The target is a DUF5082 domain-containing protein from Bacillaceae.

Target sequence: MSYSDMLDRIHAAISSQSADLEEKISRLKRAKSKIETEQNTSLEEIKQIKKPELDASWKGNRSEKFNEARDDAYNEMENIITDDYEGYKARIQSKIVMLEIEQGALSAARGLAHTADQLLSKGEEALEELGSTISDLKRRLF

Starting minibinder: MKRFRKLLKILEVLEMVVAEEEVEKGDDDDPDTKKVRKFVPAMKRIFERIISHRKGSPEDIEDIL

The two are predicted to dock like this:
């Protein structure tokens, strides 16, 4: 396989991997944003319905039992909404960070592929350096 | 899950307390009872939404995770 043919395959791999990473990152960011919106909506809803003031009409033990159970229900719902949603968002964010690191590596590979294009245009004078650059690119991409 | 079971038990207590008060007061037009009557269904709707979100949200990115 010629250096020109191999460089064509390298550019195609970079383009394909770049498109794949961009698509995955976009899907992850949209999912995280949707989860944040739903979390905020739920937290606001439980605040709006918390603690009707039971001042004088309800008396004694039953009023105290209701207030305690209401506060317990609010706290449990708040804990579920925060703990479960934060854990899932953290998993998503961790994957985004990993994929963005891969984007950085792919950007570096794209720079080397551009250098290889220039070396190829120089012909016989640059064949040793071109071969070395292509070898490095193959190791990064394949 | 333990948190969901605990919340369900608390909602049952709330329903019992409301039902006992309504029996004891009868047809009294009591402002506190009216507030409480709205509270329990509102909490149940939010609880059901939370359960629904846990079942449905992540499938479109599961292949990535």
């Amino acid at each position: 396989m010629s250096y020109s043919d191999m460089l064509d395959r390298i550019h195609a791999a970079i383009s394909s991997q770049s498109a794949d990473l961009e698509e995955k990152i976009s899907r992850l960011k949209r999912a995280k944003s949707k989860i944040e919106t739903e979390q905020n909506t739920s937290l606001e809803e439980i605040k709006q319905i918390k603690k009707p003031e039971l001042d004088a009409s309800w008396k004694g033990n039953r009023s105290e039992k209701f207030n305690e159970a209401r506060d317990d229900a609010y706290n449990e719902m708040e804990n579920i909404i925060t703990d479960d949603y934060e854990g899932y968002k953290a998993r998503i964010q961790s994957k985004i960070v990993m994929l963005e690191i891969e984007q950085g590596a792919l950007s570096a590979a794209r720079g080397l592929a551009h250098t290889a294009d220039q070396l190829l245009s120089k012909g016989e004078e640059a064949l040793e350096e071109l071969g070395s650059t292509i070898s490095d690119l193959k190791r990064r991409l394949f | 899950m333990k948190r969901f079971r605990k919340l369900l038990k608390i909602l049952e207590v709330l329903e019992m307390v409301v039902a006992e008060e309504e029996v004891e007061k009868g047809d009294d037009d009591d402002p506190d009872t009216k507030k409480v009557r709205k509270f329990v269904p509102a909490m149940k709707r939010i609880f059901e939404r939370i359960i629904s979100h846990r079942k449905g949200s992540p499938e479109d990115i599961e292949d990535i995770l």

All structures and effects here come from comparing computed predictions, and none has been measured.

The first trial makes three swaps in the binder: Ile10Ala and Glu21Gln in helix 1, and Ile50Gly in helix 2. Ile10 rests on the target's Ala69, Asp72 and Ala73, Glu21 touches its Trp58 and forms a salt bridge with its Arg62, and Ile50 meets its Ile81. The variant's predicted affinity rises above that of the starting design.

Gln21 keeps both neighbours, trading the salt bridge for a hydrogen bond. Ala10 still reaches target Asp72 and Ala73, while Gly50 only grazes target Tyr85. Smaller side chains may let the helices settle closer, but no single swap can take the credit. All three carry forward into the parent, the best design so far.

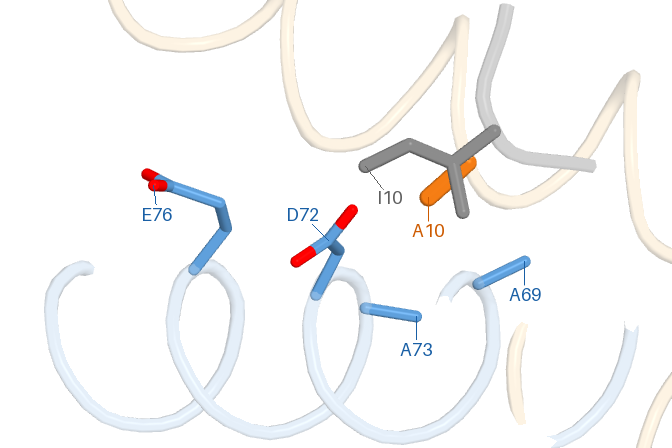
Ile10Ala, with the old side chain in gray, the new one in orange, and target Ala69, Asp72, Ala73 and Glu76 in blue. The close-ups each come from a single predicted structure, whose polar contacts are dashed; the description keeps to bonds found in a majority of the models.

Trial 2 combines Arg3Trp, in the opening loop, with Leu7Phe and Leu14Trp in helix 1. Arg3 pairs with target Asp84, Leu7 touches target Ala73, Glu76, Met77 and Ile80, and Leu14 lies against target Phe66, Ala69 and Arg70. What these swaps produce is weaker predicted binding. Trp14 gains contacts, but the salt bridge at position 3 goes and binder Phe4 and Ala10 lose packing. The added rings may push helix 1 out of place.

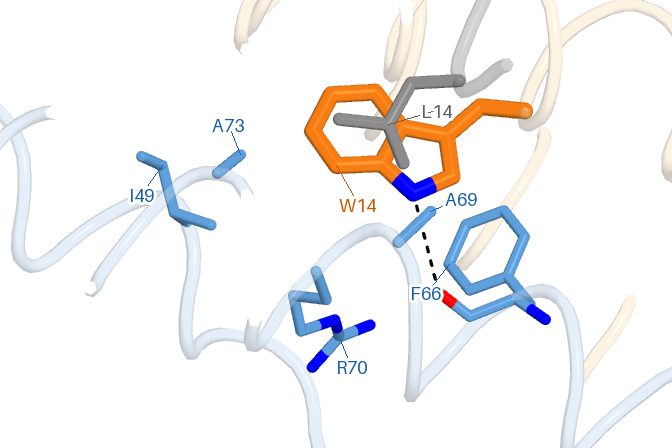
Leu14Trp beside target Ile49, Phe66, Ala69, Arg70 and Ala73.

Trial 3 makes Leu14Ala alone, shortening the side chain that covers target Phe66, Ala69 and Arg70. This swap is predicted to be neutral for binding, and the parent stays. Ala14 retains only the Phe66 contact, while new contacts near the binder's N-terminus may make up the difference.

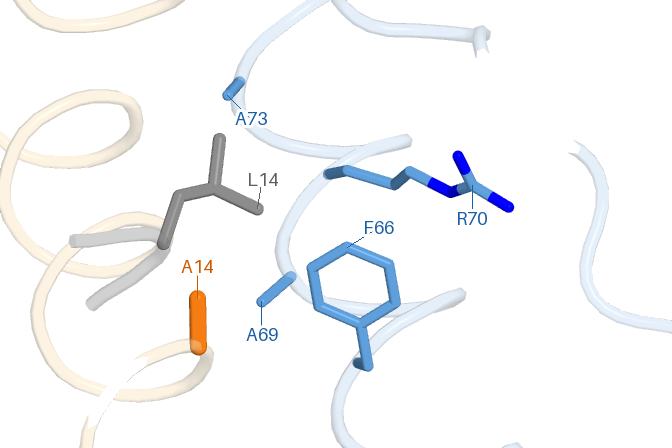
Leu14Ala with target Phe66, Ala69, Arg70 and Ala73.

In trial 4, Glu24Lys reverses the charge of a helix 1 residue that forms a salt bridge with target Arg62. The modelled outcome is a less stable complex. Lys24 puts a positive charge beside the arginine, so an attraction has probably become a repulsion.

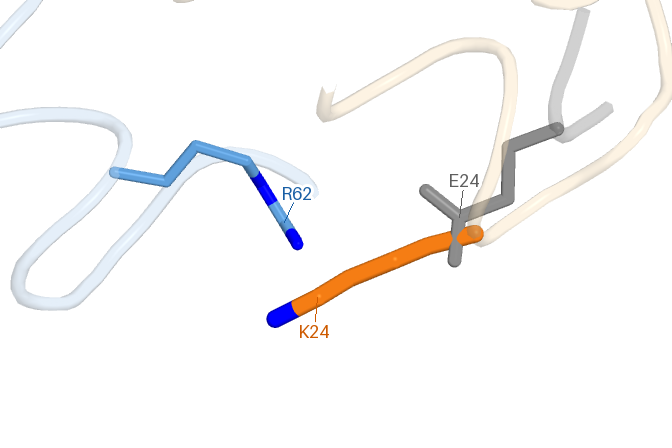
Glu24Lys next to target Arg62.

Trial 5, Leu7Ser, puts a small polar residue where helix 1 meets target Ala73, Glu76, Met77 and Ile80. Under this swap, predicted affinity drops sharply, and the binder can no longer be placed reliably on the target. Serine presumably cannot cover this largely nonpolar patch as leucine does.

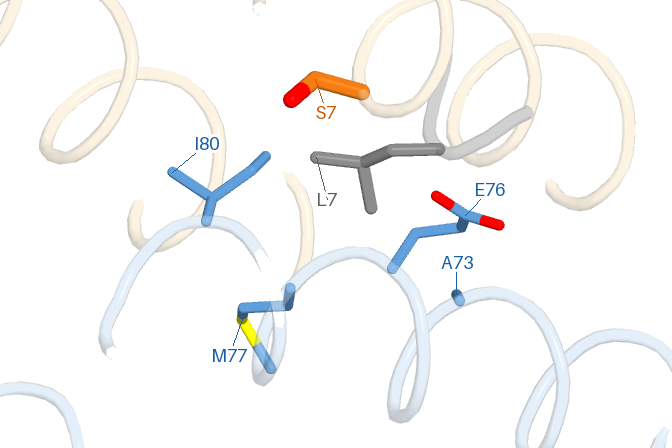
Leu7Ser with target Ala73, Glu76, Met77 and Ile80.

Trial 6 pairs Asp32Thr in helix 2 with Leu65Asn at the binder's C-terminus. Asp32 touches Leu54 in a target loop and hydrogen-bonds to the backbone of that loop's Ser57 and Trp58, close to its negatively charged Asp55. Leu65 leans on target Arg91, Ile92 and Lys95. In the prediction, the pair outperforms the parent.

Thr32 keeps the Leu54 contact and hydrogen-bonds to target Asp55, while Asn65 has no lasting partner. Relief of the repulsion between two aspartates is a plausible reason, though neither swap is tested alone. Both join the parent.

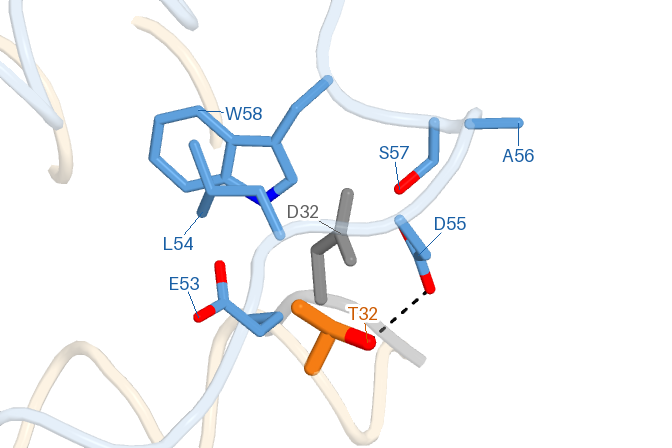
Asp32Thr against the target loop from Glu53 to Trp58.

Trial 7 makes Phe47Leu in helix 2, where the ring touches target Met77 and Ile80. Computed affinity stays about level with the parent's, and the swap is not kept. Leu47 still reaches Met77, which suggests that a smaller hydrophobic side chain is enough here.

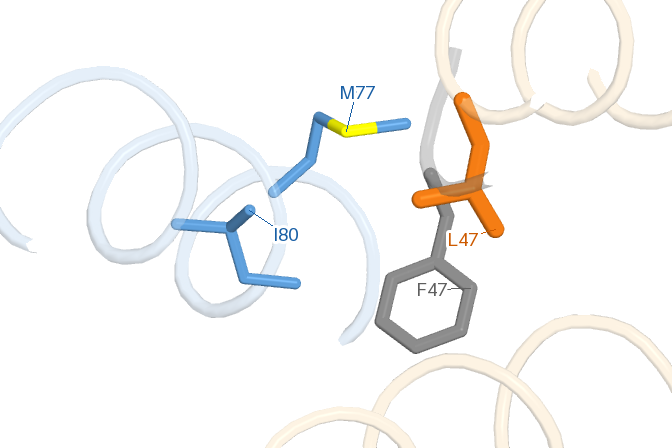
Phe47Leu beside target Met77 and Ile80.

Trial 8 changes both ends of helix 1 with Phe4Leu and Gln21Asn. Phe4 sits on target Ile80, while Gln21 touches target Trp58 and hydrogen-bonds to the target's Arg62 and Ser57 backbone. The result is far weaker predicted binding, with no dependable bound arrangement. Asparagine, one carbon shorter, may not reach glutamine's partners, but losing the Phe4 ring could also be responsible.

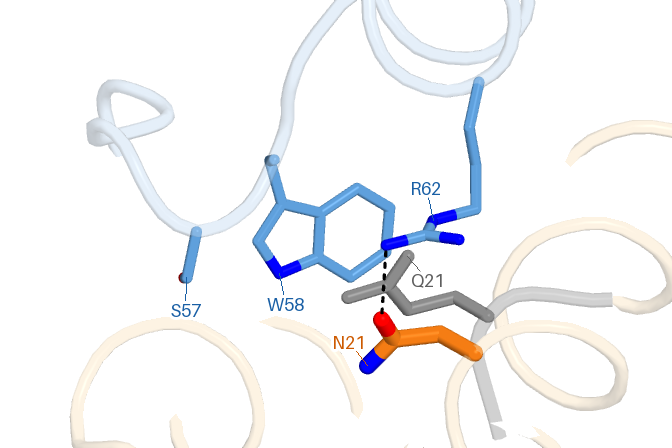
Gln21Asn with target Ser57, Trp58 and Arg62.

Trial 9 brings together Met43Gly, Ile46Arg and Asn65Gln. In helix 2, Met43 contacts target Ile46, Ile49, Tyr74 and Met77, and the binder's own Ile46 contacts target Glu45, Ile46 and Met77. The terminal Asn65 has no regular partner. The set is predicted to be highly detrimental to binding, and the binder's position becomes uncertain. Removing one hydrophobic side chain and charging another probably spoils the fit to this greasy surface, and glycine may also loosen the helix.

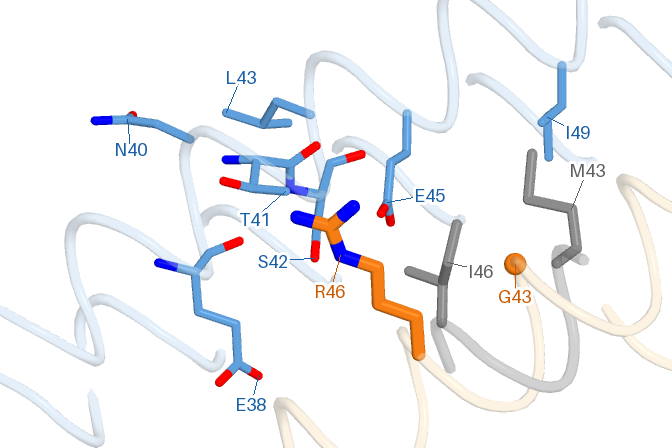
Ile46Arg and Met43Gly, with the variant laid onto the parent's pose, near target Glu38, Ser42, Glu45 and Ile49.

Trial 10 makes Pro58Ala in helix 3, plus Ile64Glu and Asn65Ala in the tail. Pro58 just brushes target Arg91, and the other two have no consistent contact. The swaps destabilize the modelled complex. None of the new residues holds on to the target, so local contacts do not explain the result, though binder Lys35, Val36 and Phe39 lose some packing farther away.

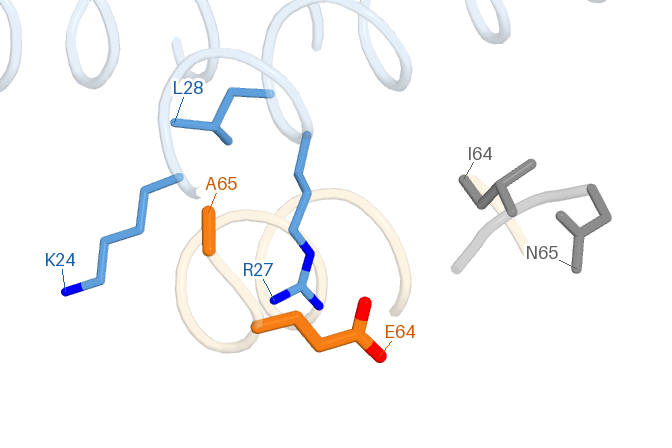
Ile64Glu and Asn65Ala, with the parent laid onto the new pose, near target Lys24, Arg27 and Leu28.

Trial 11 combines Leu7Ala and Leu14Met in helix 1 with Glu62Asp in helix 3. Leu7 touches target Ala73, Met77 and Ile80, Leu14 covers target Phe66, Ala69 and Arg70, and Glu62 skims target Arg27. Under these swaps, expected affinity goes down. Met14 adds target Ile49 and Asp62 forms a salt bridge with target Lys95, but Ala7 hardly reaches the surface. Given the serine result, position 7 is the likeliest cause.

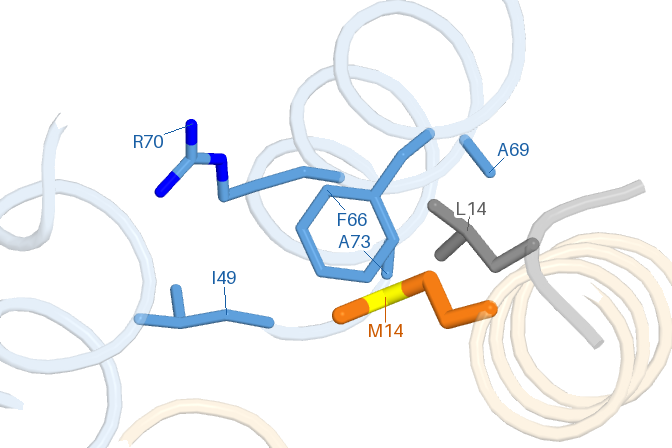
Leu14Met among target Ile49, Phe66, Ala69, Arg70 and Ala73.

Trial 12, Leu14Ile, changes only the shape of the side chain over target Phe66, Ala69 and Arg70. The variant is predicted to underperform the parent by a wide margin. Ile14 misses Arg70, and binder Leu7, Val36 and Phe39 also lose contacts. Alanine gives up Arg70 at no clear cost in the earlier parent, so the trouble may be isoleucine's branch next to the backbone, which could disturb how the helices sit.

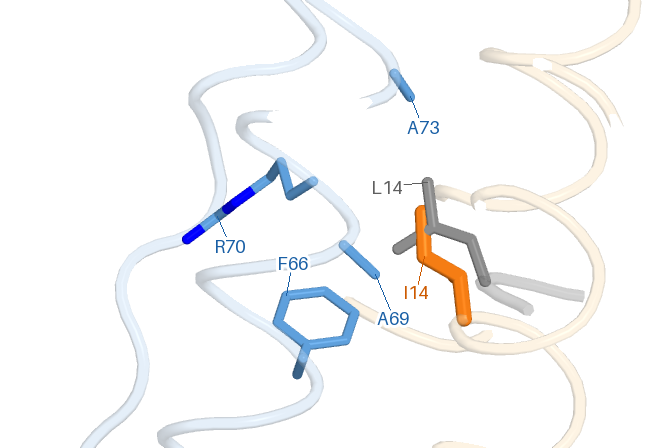
Leu14Ile with target Phe66, Ala69, Arg70 and Ala73.

Trial 13 makes His53Ile in the loop after helix 2. His53 hydrogen-bonds to target Glu38 and touches target Tyr85 and Tyr88. Predicted affinity remains close to the parent's, so histidine stays. Ile53 rests against Glu38, and binder Glu59 gains a salt bridge to target Arg27, perhaps offsetting the lost hydrogen bond.

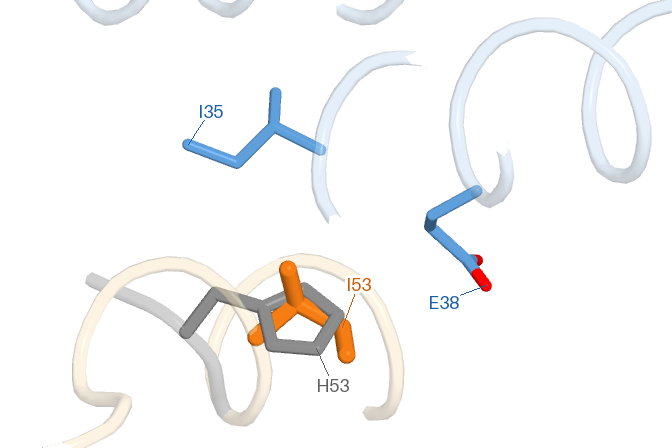
His53Ile, with the parent laid onto the new pose, beside target Ile35 and Glu38.

Trial 14 pairs Phe4Tyr and Val18Leu in helix 1, where Phe4 touches target Ile80 and Val18 touches target Phe66. Together they produce much weaker computed binding. Tyr4 stays on Ile80, but Leu18 meets target Trp58 instead of Phe66, and binder Val17 loses its own contact with that tryptophan. Crowding there is one possible cause, and a poorly accommodated tyrosine hydroxyl is another.

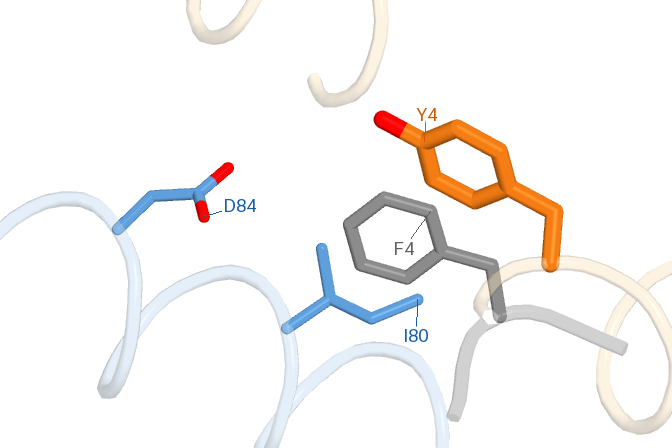
Phe4Tyr near target Ile80 and Asp84.

In trial 15, Gln21Phe replaces the helix 1 amide that lies against target Trp58 and hydrogen-bonds to target Ser57 and Arg62. The swap is predicted to harm binding severely, leaving no trustworthy placement for the binder. A bulky ring that can make neither hydrogen bond probably suits this polar spot poorly.

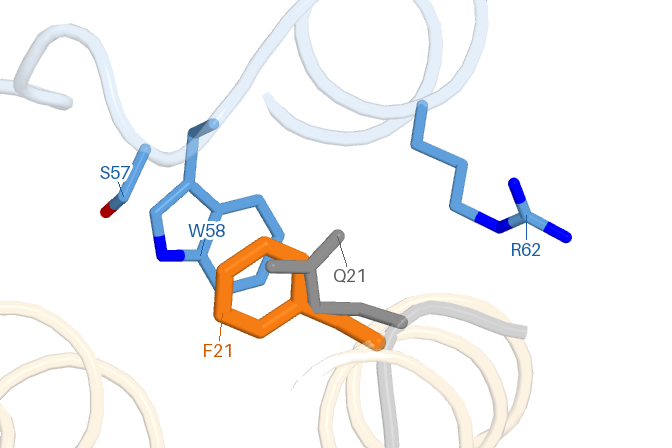
Gln21Phe with target Ser57, Trp58 and Arg62.

Trial 16 makes Val17Leu one turn earlier in the helix, where valine touches target Trp58, Arg62, Lys65 and Phe66. The predicted outcome is a more stable complex, and this variant becomes the parent. Leu17 keeps all those partners except Trp58, and some packing is lost elsewhere, so the contacts alone do not explain the gain. Leucine favors helices more than valine does, and it may fit better along the nonpolar stems of the target's arginine and lysine.

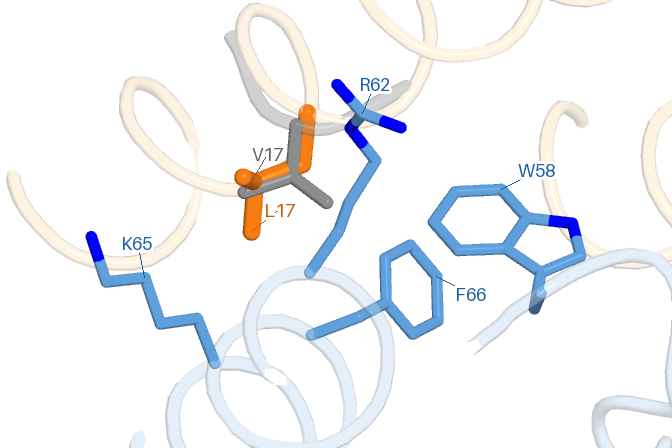
Val17Leu among target Trp58, Arg62, Lys65 and Phe66.

Trial 17, Leu11Gly, removes a helix 1 side chain that only grazes target Ala73. Modelled affinity falls steeply. Gly11 makes no stable contact, and binder Asp30, Val36 and Phe39 lose their links to target Ser57, Leu54 and Lys50, respectively. Leu11 probably supports the binder's own fold, which a flexible glycine would weaken.

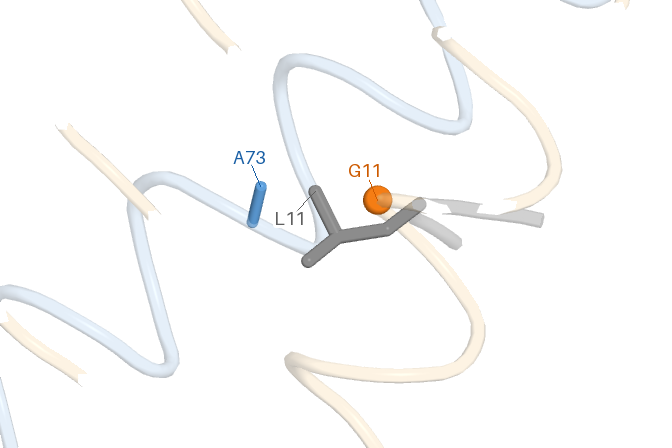
Leu11Gly near target Ala73.

Trial 18 combines Ala42Pro and Met43Gly in helix 2 with Pro58Leu in helix 3. Ala42 touches target Ile49, Met43 touches target Ile46, Ile49 and Met77, and Pro58 meets target Arg91. The set falls far behind the parent in the prediction, and no convincing complex emerges. Adjacent proline and glycine are likely to disrupt helix 2. Both variants containing Met43Gly fare badly, although neither isolates it.

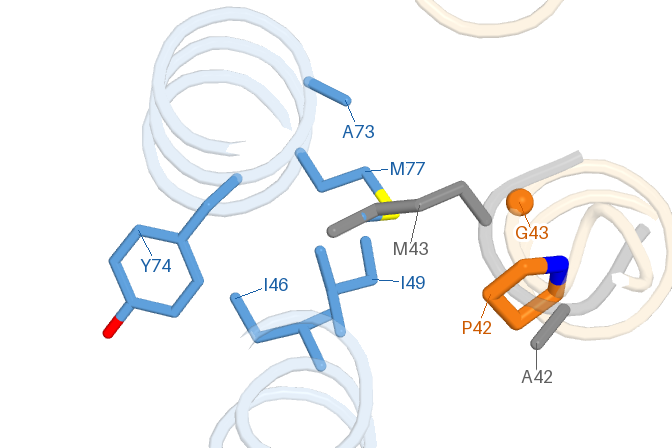
Met43Gly and Ala42Pro with target Ile46, Ile49, Ala73, Tyr74 and Met77.

Trial 19 pairs Gln21Phe with His53Leu. Gln21 engages target Ser57, Trp58 and Arg62, while His53 in this parent touches target Ile35 and Tyr88 and hydrogen-bonds to target Glu38 and Arg91. Predicted affinity sinks far below the parent's. Phe21 keeps the same neighbours and Leu53 lies against target Lys34, Ile35 and Glu38, but neither makes a hydrogen bond. Since Gln21Phe alone is very costly and isoleucine is tolerated at position 53, the phenylalanine is the stronger suspect.

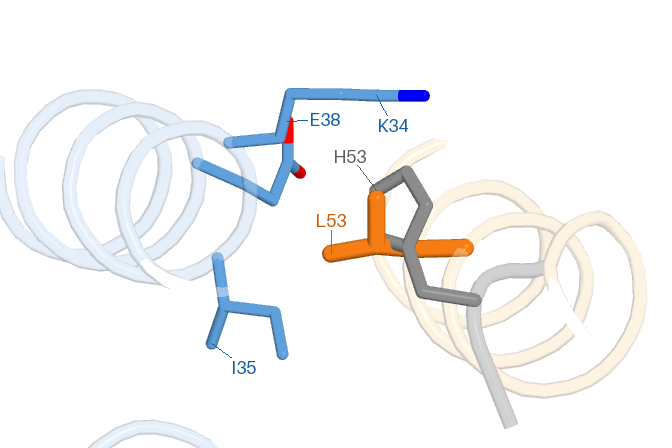
His53Leu, with the parent laid onto the new pose, beside target Lys34, Ile35 and Glu38.

The best design overall comes from trial 16 and carries Ile10Ala, Val17Leu, Glu21Gln, Asp32Thr, Ile50Gly and Leu65Asn. It is predicted to bind far better than the starting design, with a confidently modelled interface.

Final sequence: MKRFRKLLKALEVLEMLVAEQEVEKGDDDDPTTKKVRKFVPAMKRIFERGISHRKGSPEDIEDIN

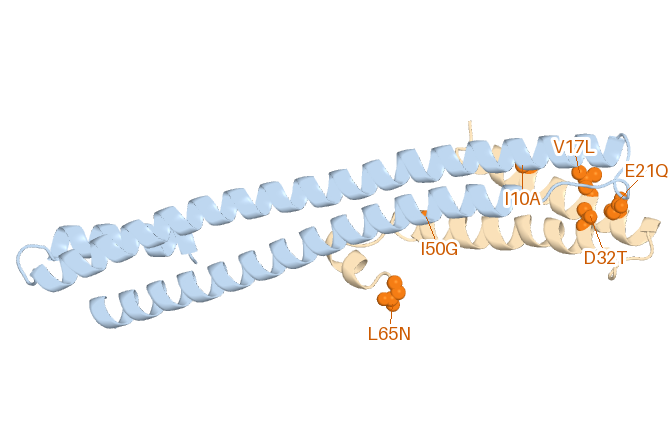
The final complex, with the target in pale blue, the binder in pale orange and the side chains that differ from the start as orange spheres.

For this target, the predictions favor two intact helices presenting a hydrophobic face. On helix 1, that means leucine at position 7 near target Ala73, and leucine over valine at 17 beside target Phe66. Position 14 accepts leucine or alanine. On helix 2, binder Val36, Phe39, Met43 and Ile46 cover the surface that includes target Ile49, Leu54 and Met77, and position 47 takes phenylalanine or leucine.

Around the target's loop and its Arg62, the predictions favor matched polar groups: glutamine at binder position 21, a negative charge at 24 and, probably, a neutral hydrogen-bonding residue such as threonine at 32. They disfavor a positive charge at 24, phenylalanine at 21, isoleucine at 14 and small residues at 7. Glycine at 11 is also costly, as is, most likely, glycine or proline in the middle of helix 2.